Scientist: A methionine, the first of an adjacent pair, sits in a loop beside the strands of our target site. The target is a Por secretion system C-terminal sorting domain-containing protein from Neolewinella agarilytica, possibly just one domain of it, and the binder is a nanobody.

Target sequence: MVNINFTAEASGEAVLSLTDMMGRTISQRSLQVTEGLQTQTVDLSNTASGAYLLRVNVDGRQMVKRIVRQ

Starting nanobody: QVQLQESGGGTVQPGGSLKLSCSAAPERTFGIEVMGWFRQAPGQEREFVAGIDLRGGSTYYADSVKGRFTISRDNAMNAVYLQMNSVKAEDTAVYYCAAVDLSRVLSSSDLYAYWGQGTQVTVSS

Predicted starting complex, target first:
């Protein structure tokens, strides 16, 4: 539903974890990525309106994005 | 480094109302995304009560308090409030203010990084 971009500094496992503002994990998935710009889709179709946090972990290197569903 | 301070707790009769306040100090702390309230009754796990997104204004409520409690914010005071109406005996708990700091979310396993000391709310006749 929502496209996100991030840069992987090396090939490896990426773990994407979506959390709502009540503190619940909405989804978590792993995938293999290659070095460079990555584009991934986050499905929010079964979530309530509001803000969510997406954590992206690539081999221990983390970043966070704020996603608004509406 | 961010200090959260609750106020407004006390004793209230069933069906009554009480307003809790939480302020963040320093009030110019950059990075706080959400402020909210949790509660813990004796022998129970701490549970989410309500939260407000300080950027977009979205509000979040536990099902047990929807329609009875309202969370709000005061932009001028850097404060959030929990208006508790139609209170029930089940609402008796220590209420904790908590905050999500985006700059801290990557260094902590918990979404809410800052917590107040708690304020007691007792619903009794």
């Amino acid at each position: 539903m929502v496209n996100i971009n991030f840069t992987a500094e090396a090939s490896g496992e990426a773990v994407l974890s979506l959390t709502d503002m009540m503190g619940r994990t909405i989804s978590q998935r792993s995938l293999q990525v290659t070095e460079g710009l990555q584009t991934q889709t986050v499905d929010l179709s079964n979530t309530a309106s509001g803000a969510y946090l997406l954590r992206v972990n690539v081999d221990g290197r983390q970043m966070v994005k704020r996603i608004v569903r509406q | 480094q961010v200090q959260l301070q609750e106020s407004g707790g006390g004793t209230v009769q069933p069906g009554g109302s009480l307003k809790l306040s939480c302020s963040a100090a320093p009030e110019r702390t950059f990075g706080i995304e959400v402020m909210g309230w949790f509660r813990q009754a004796p022998g129970q796990e701490r549970e989410f009560v309500a939260g407000i997104d300080l950027r977009g204004g979205s509000t979040y409520y536990a099902d047990s308090v929807k329609g009875r409690f309202t969370i709000s914010r005061d932009n001028a005071m850097n404060a959030v409030y929990l208006q508790m109406n139609s209170v029930k005996a089940e609402d008796t708990a220590v209420y904790y203010c908590a905050a999500v700091d985006l700059s801290r979310v990557l260094s902590s396993s918990d979404l809410y990084a800052y917590w107040g000391q708690g304020t007691q709310v007792t619903v009794s006749s």

Colleague: Numbering runs sequentially along each chain, with no antibody scheme. All structures and binding effects here are model predictions, so experiments could show something different. The starting nanobody has no reliable placement on the target.

Scientist: What does S109→D do in the binder's CDR3?

Colleague: Predicted binding is essentially unchanged, so we keep the starting design. D109 makes a backbone hydrogen bond to target R55, a contact that needs no acidic side chain.

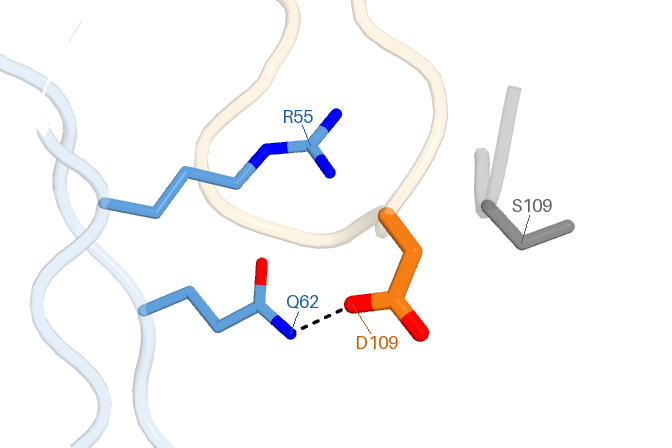
S109→D near target R55 and Q62, with the old side chain gray, the new one orange and target residues blue. Dashes in these pictures mark polar contacts in a single prediction; some don't hold up in repeat predictions, and the text doesn't count them.

Scientist: And S58→F, in CDR2?

Colleague: It is predicted to bind better and becomes the best design so far. A defined pose emerges, with F58 against target S49, G50 and V68. The ring plausibly covers a surface of small and nonpolar residues that serine is too short and polar to fill.

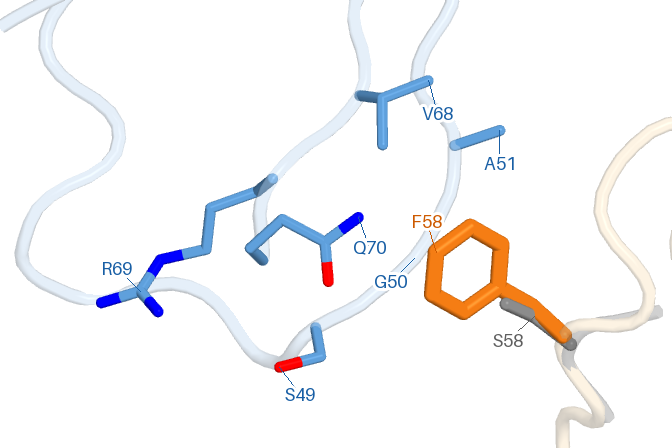
S58→F with nearby target residues, including S49, G50, A51 and V68.

Scientist: What about adding Y60→R in the same loop?

Colleague: The modelled interface improves, and the change is carried forward. Y60 rests on target M21 and G50 and hydrogen-bonds to the backbone of target A51. R60 keeps the M21 contact and forms a salt bridge with target D20.

The pose also shifts. Binder V34, F48 and D53 now meet target L53, M21 and A51, respectively. Binder E33 loses its salt bridge to target R66, while binder F58 and L102 leave target S49 and L53. The new charge pair probably helps, though the rearrangement may matter too.

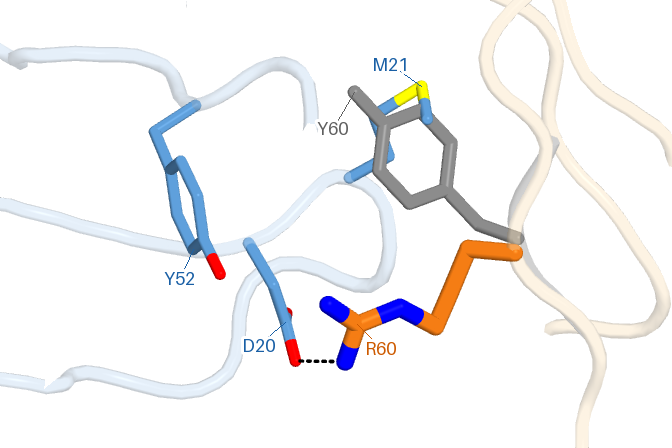
Y60→R near target D20, M21 and Y52, with the old binder laid onto the new pose.

Scientist: How does I52→K + V100→F fare, spanning CDR2 and CDR3?

Colleague: It is expected to reduce affinity sharply and is dropped. Binder I52 only grazes target M21, and V100 sits against target V64; the variant has no dependable pose. A charge near methionine or a ring crowding the valine contact could be responsible.

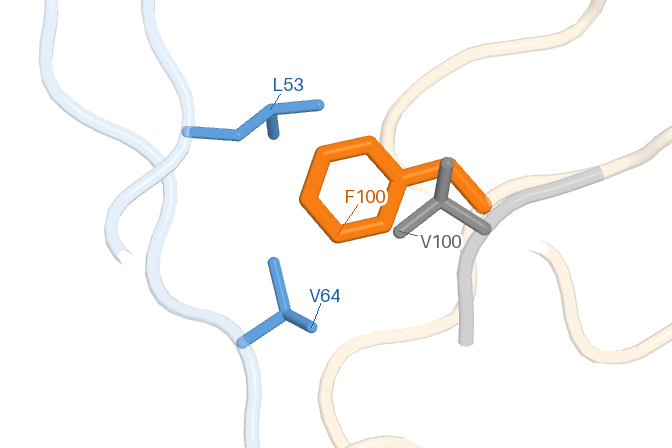
V100→F near target L53 and V64, with the variant laid onto the earlier pose.

Scientist: What happens with G57→S + L111→P?

Colleague: That is a much poorer predicted binder, so neither change stays. G57 in CDR2 has no consistent contact, whereas L111 in CDR3 lies against target L53, R55 and V64. The variant cannot be placed reliably. Proline shortens the nonpolar reach and constrains the backbone, but losing glycine's flexibility could also hurt.

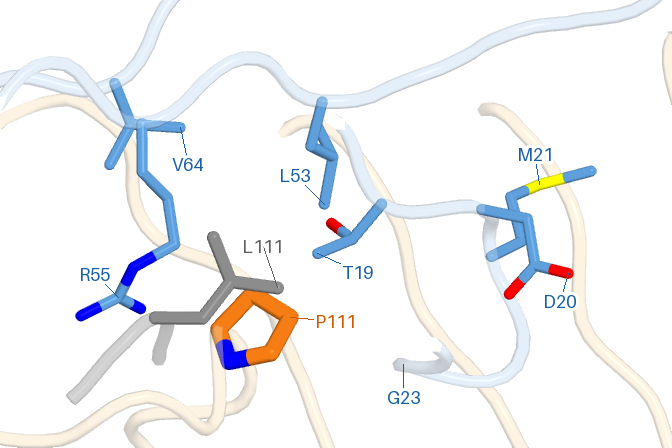
L111→P with target residues including M21, L53, R55 and V64.

Scientist: And D110→N by itself, in CDR3?

Colleague: The modelled interface deteriorates, and D110 stays. Its backbone hydrogen bond to target Q62 fades to a marginal contact with asparagine. Binder V100 also leaves target V64, and binder R60 approaches the similarly charged target R24. Since the lost bond comes from the backbone, aspartate may help indirectly, perhaps by shaping the loop.

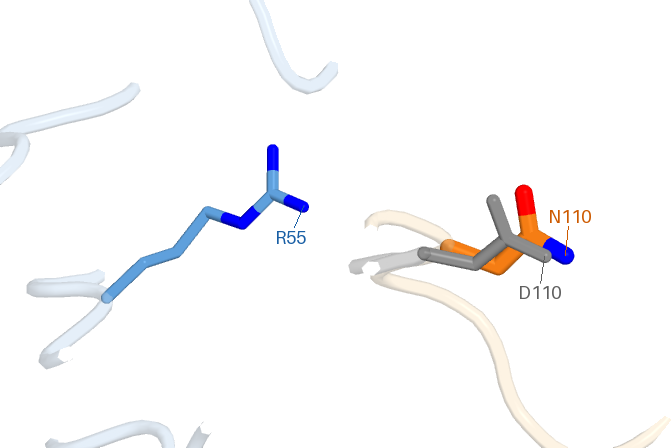
D110→N beside target R55.

Scientist: What does a round with V100→K + L106→S give?

Colleague: It is predicted to bind far worse and is set aside. In CDR3, V100 touches target V64 and L106 shares a backbone-to-backbone hydrogen bond with target Q62; afterwards, no clear pose remains. Lysine at a nonpolar contact is a plausible cause, although this pair does not isolate it.

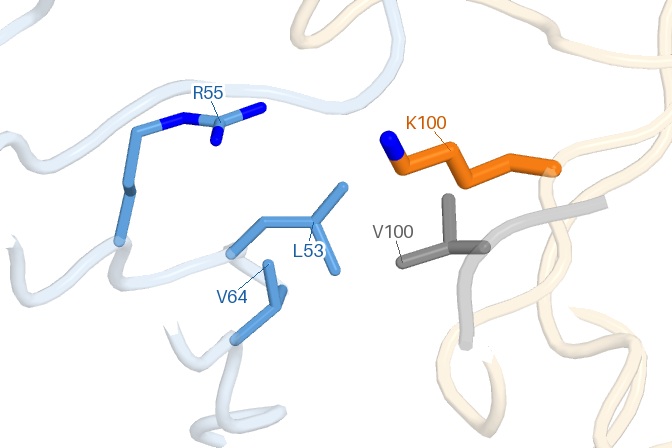
V100→K near target L53, R55 and V64.

Scientist: How about S108→G + Y112→R, also in CDR3?

Colleague: Expected affinity falls steeply, and both are discarded. S108 only brushes target Q62, while Y112 hydrogen-bonds to the backbone of target M21. The variant's placement is uncertain. Glycine may loosen the loop, or arginine may fail to reproduce tyrosine's bonding geometry.

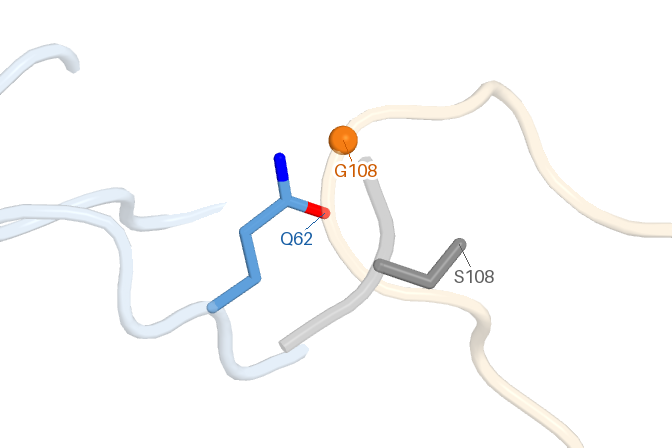
S108→G beside target Q62.

Scientist: What comes of L102→V + L106→S?

Colleague: This is a better predicted binder, and now the best design so far. In CDR3, L102 contacts target V64 and R66, while the smaller V102 keeps V64. Binder E33 comes to rest on target R66, though binder R60 nears target R24. S106 preserves the backbone pairing with target Q62. Neither change can take sole credit, but serine's acceptability here points to V100→K as the earlier problem.

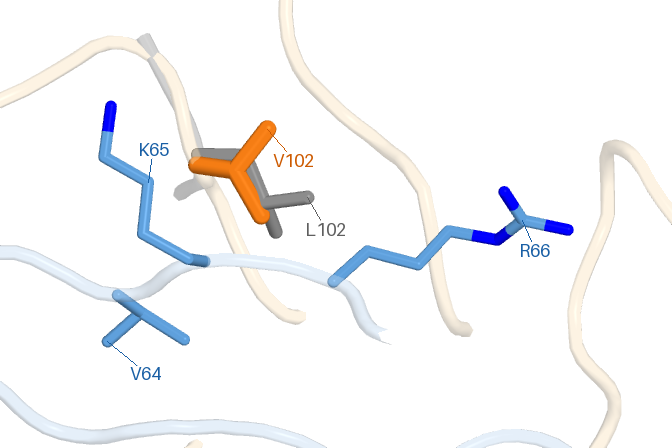
L102→V near target V64, K65 and R66.

Scientist: And V105→T + L111→P, both in CDR3?

Colleague: The pair is expected to reduce affinity and is not kept. V105 lies against target R61 and M63; T105 hydrogen-bonds to R61 and touches Q62 and M63. P111 retains leucine's partners, target L53, R55 and V64, and binder S108 gains a backbone hydrogen bond to target Q62. These contacts do not explain the decline.

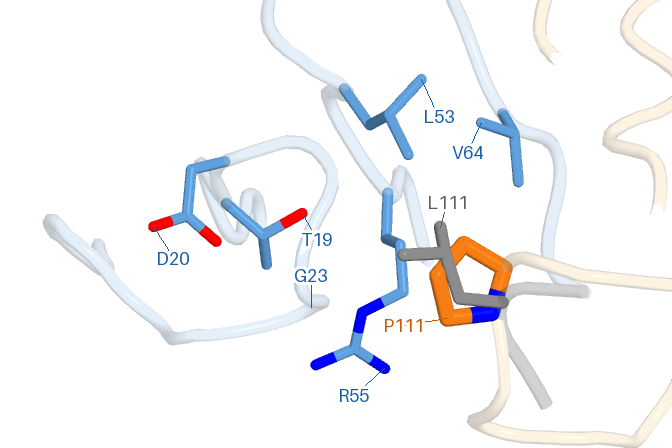
L111→P with target residues including T19, L53, R55 and V64.

Scientist: What does S109→A do?

Colleague: Predicted binding holds about level, so serine stays. The backbone hydrogen bond at this position switches from target R55 to target Q62. Together with the aspartate result, that suggests this side chain matters little.

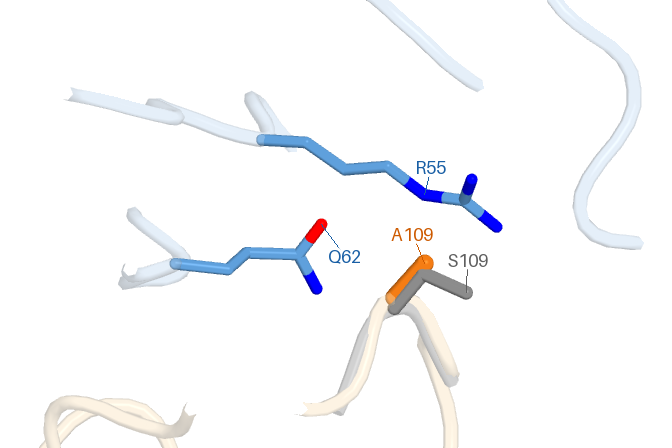
S109→A near target R55 and Q62.

Scientist: How does R104→I + S107→N turn out?

Colleague: It is expected to enhance affinity, and both CDR3 changes join the best design so far. Position 104 only skims target Q62 and M63 with either side chain. S107 makes glancing contact with target G60 and R61, whereas N107 hydrogen-bonds to R61. The longer amide may reach better, but removing a positive charge near a basic surface could also contribute.

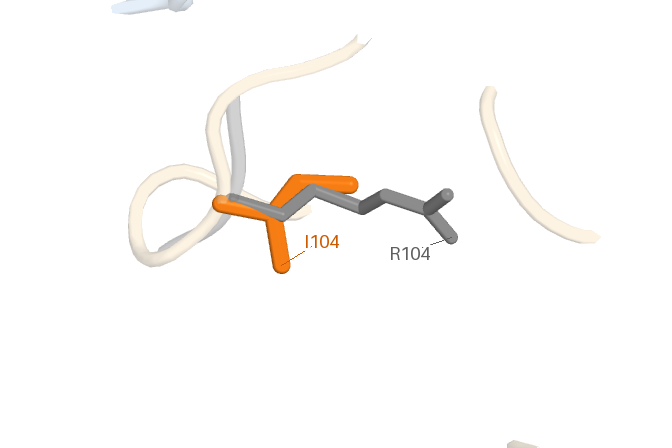
R104→I, with no target residue close enough to be drawn.

Scientist: What about D53→Q + D110→H?

Colleague: The modelled interface deteriorates badly, so both aspartates remain. Binder D53, in CDR2, touches target A51 and forms a salt bridge with target R66, while D110 bonds through its backbone to target Q62. The variant has no settled pose. Losing negative charge against this arginine-rich site is a likely cost, though either change could dominate.

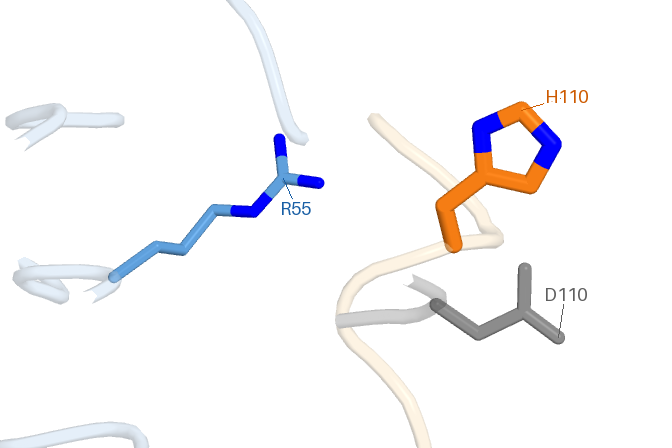
D110→H near target R55, with the variant laid onto the earlier pose.

Scientist: And D53→N + R60→K, both in CDR2?

Colleague: It is a far poorer predicted binder and is dropped. Binder D53 and R60 form salt bridges with target R66 and D20, respectively, and no convincing pose survives their replacement. Asparagine keeps the size but loses the charge; lysine keeps the charge but loses arginine's flat bonding group. Either difference might be decisive.

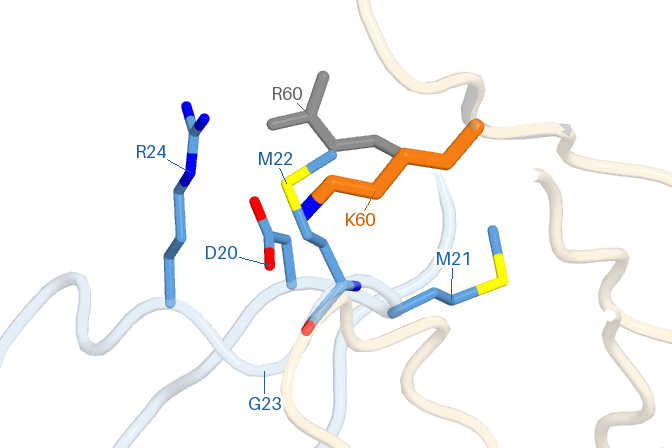
R60→K near target residues including D20, M21 and R24, with the variant laid onto the earlier pose.

Scientist: What is the effect of N107→E?

Colleague: It is predicted to bind much worse, so N107 stays. Asparagine hydrogen-bonds to target R61, while the glutamate variant has no trustworthy placement. One might expect an acid to suit that arginine, and the contacts do not explain so large a loss.

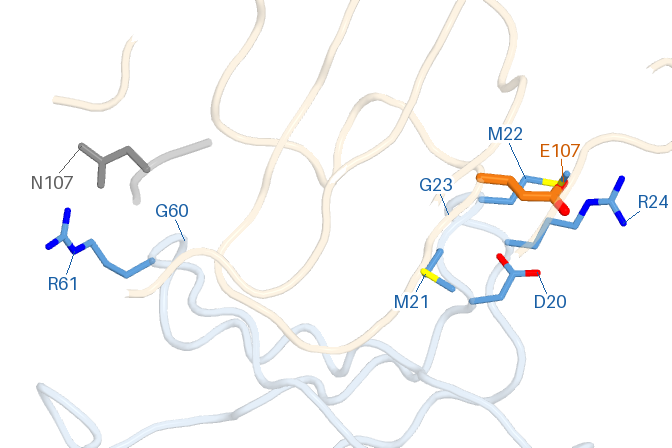
N107→E with target residues including D20, G60 and R61, with the variant laid onto the earlier pose.

Scientist: How about R55→S, in the binder's CDR2?

Colleague: Expected affinity hardly moves, and the change is not adopted. Binder R55 leans on target R66 despite their like charges, while serine scarcely reaches it. Binder D53 and R60 gain packing against target R66 and D20, respectively. Relief from repulsion may roughly offset the lost contact.

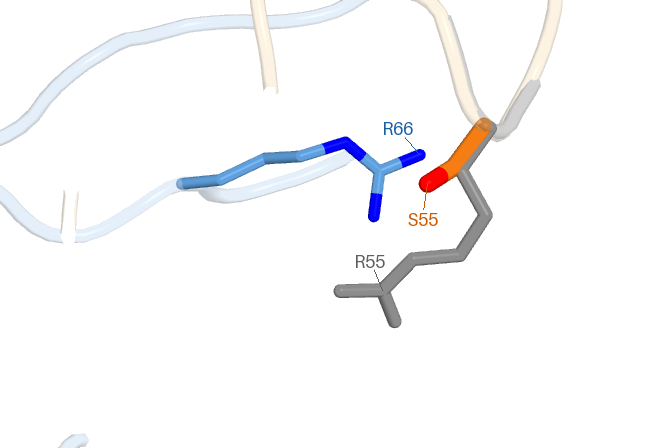
Binder R55→S beside target R66.

Scientist: What follows from S106→T + D110→K?

Colleague: The pair is expected to reduce affinity greatly and is rejected. Both original residues make backbone hydrogen bonds to target Q62, and the variant lacks a defined pose. Charge reversal fits the other losses on replacing D110, but threonine's branching could also disturb the backbone pairing.

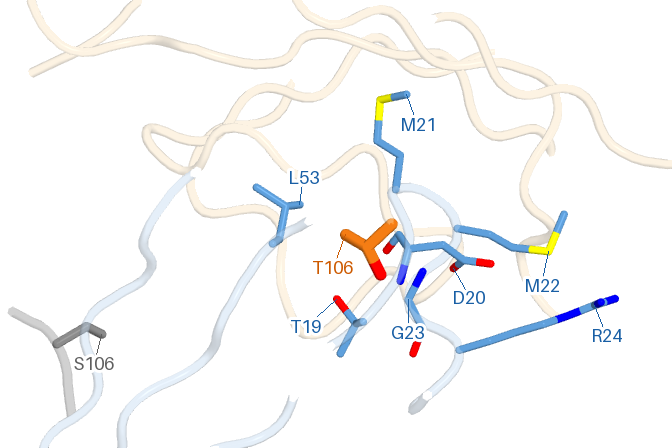
S106→T with target residues including D20, M21 and L53, with the variant laid onto the earlier pose.

Scientist: And L111→K?

Colleague: The modelled interface deteriorates severely, so leucine stays. L111 nestles against target L53, R55 and V64; with lysine, the binder finds no reliable position. Burying a positive charge among nonpolar residues and beside an arginine is probably costly.

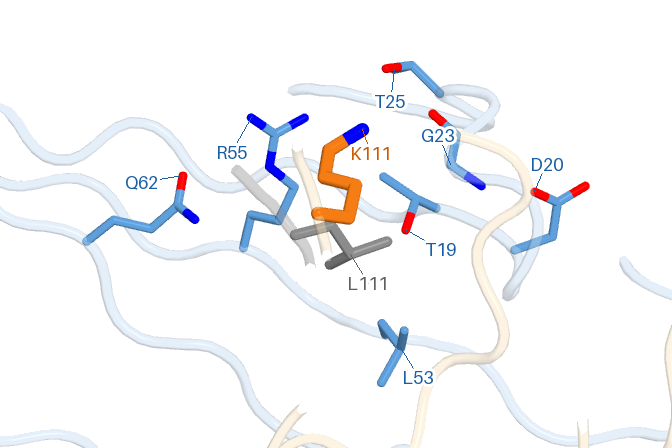
L111→K near target residues including L53, R55 and Q62, with the variant laid onto the earlier pose.

Scientist: Which design comes out best overall?

Colleague: The one carrying S58→F + Y60→R + L102→V + R104→I + L106→S + S107→N. It is predicted to bind far better than the start, with a confidently modelled interface.

Final sequence: QVQLQESGGGTVQPGGSLKLSCSAAPERTFGIEVMGWFRQAPGQEREFVAGIDLRGGFTRYADSVKGRFTISRDNAMNAVYLQMNSVKAEDTAVYYCAAVDVSIVSNSSDLYAYWGQGTQVTVSS

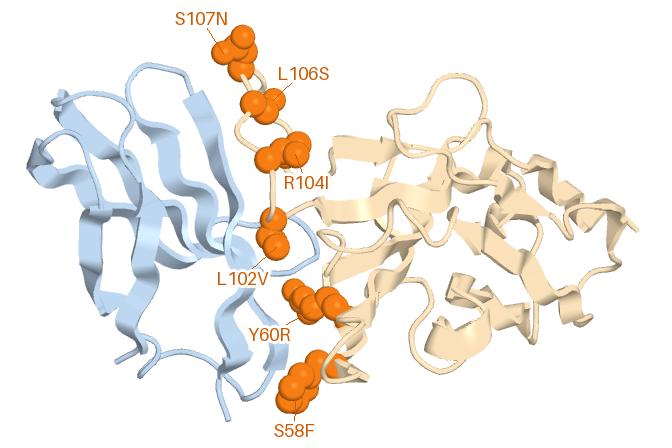
The whole final complex, with the target pale blue, the binder pale orange and side chains that differ from the start as orange spheres.

Scientist: So what does this target want from a binder?

Colleague: In CDR2, the predictions favor an aromatic F58 over target G50, A51 and V68, arginine at 60 facing target D20, and an acidic D53 facing target R66. Target M21 is surrounded by binder V34, F48 and R60, with Y112 bonding to its backbone.

In CDR3, they favor compact nonpolar side chains at 100 and 102 and leucine at 111, together covering target L53 and V64. Binder V105 and a neutral N107 meet target R61, while the backbones of S106 and D110 hold target Q62. Binder positions 55 and 109 appear tolerant.

The single changes argue against lysine at 111, glutamate at 107 and neutralizing D110. Paired changes suggest, less certainly, avoiding bulk or charge at 100, proline at 111, and replacements for D53, R60 or Y112.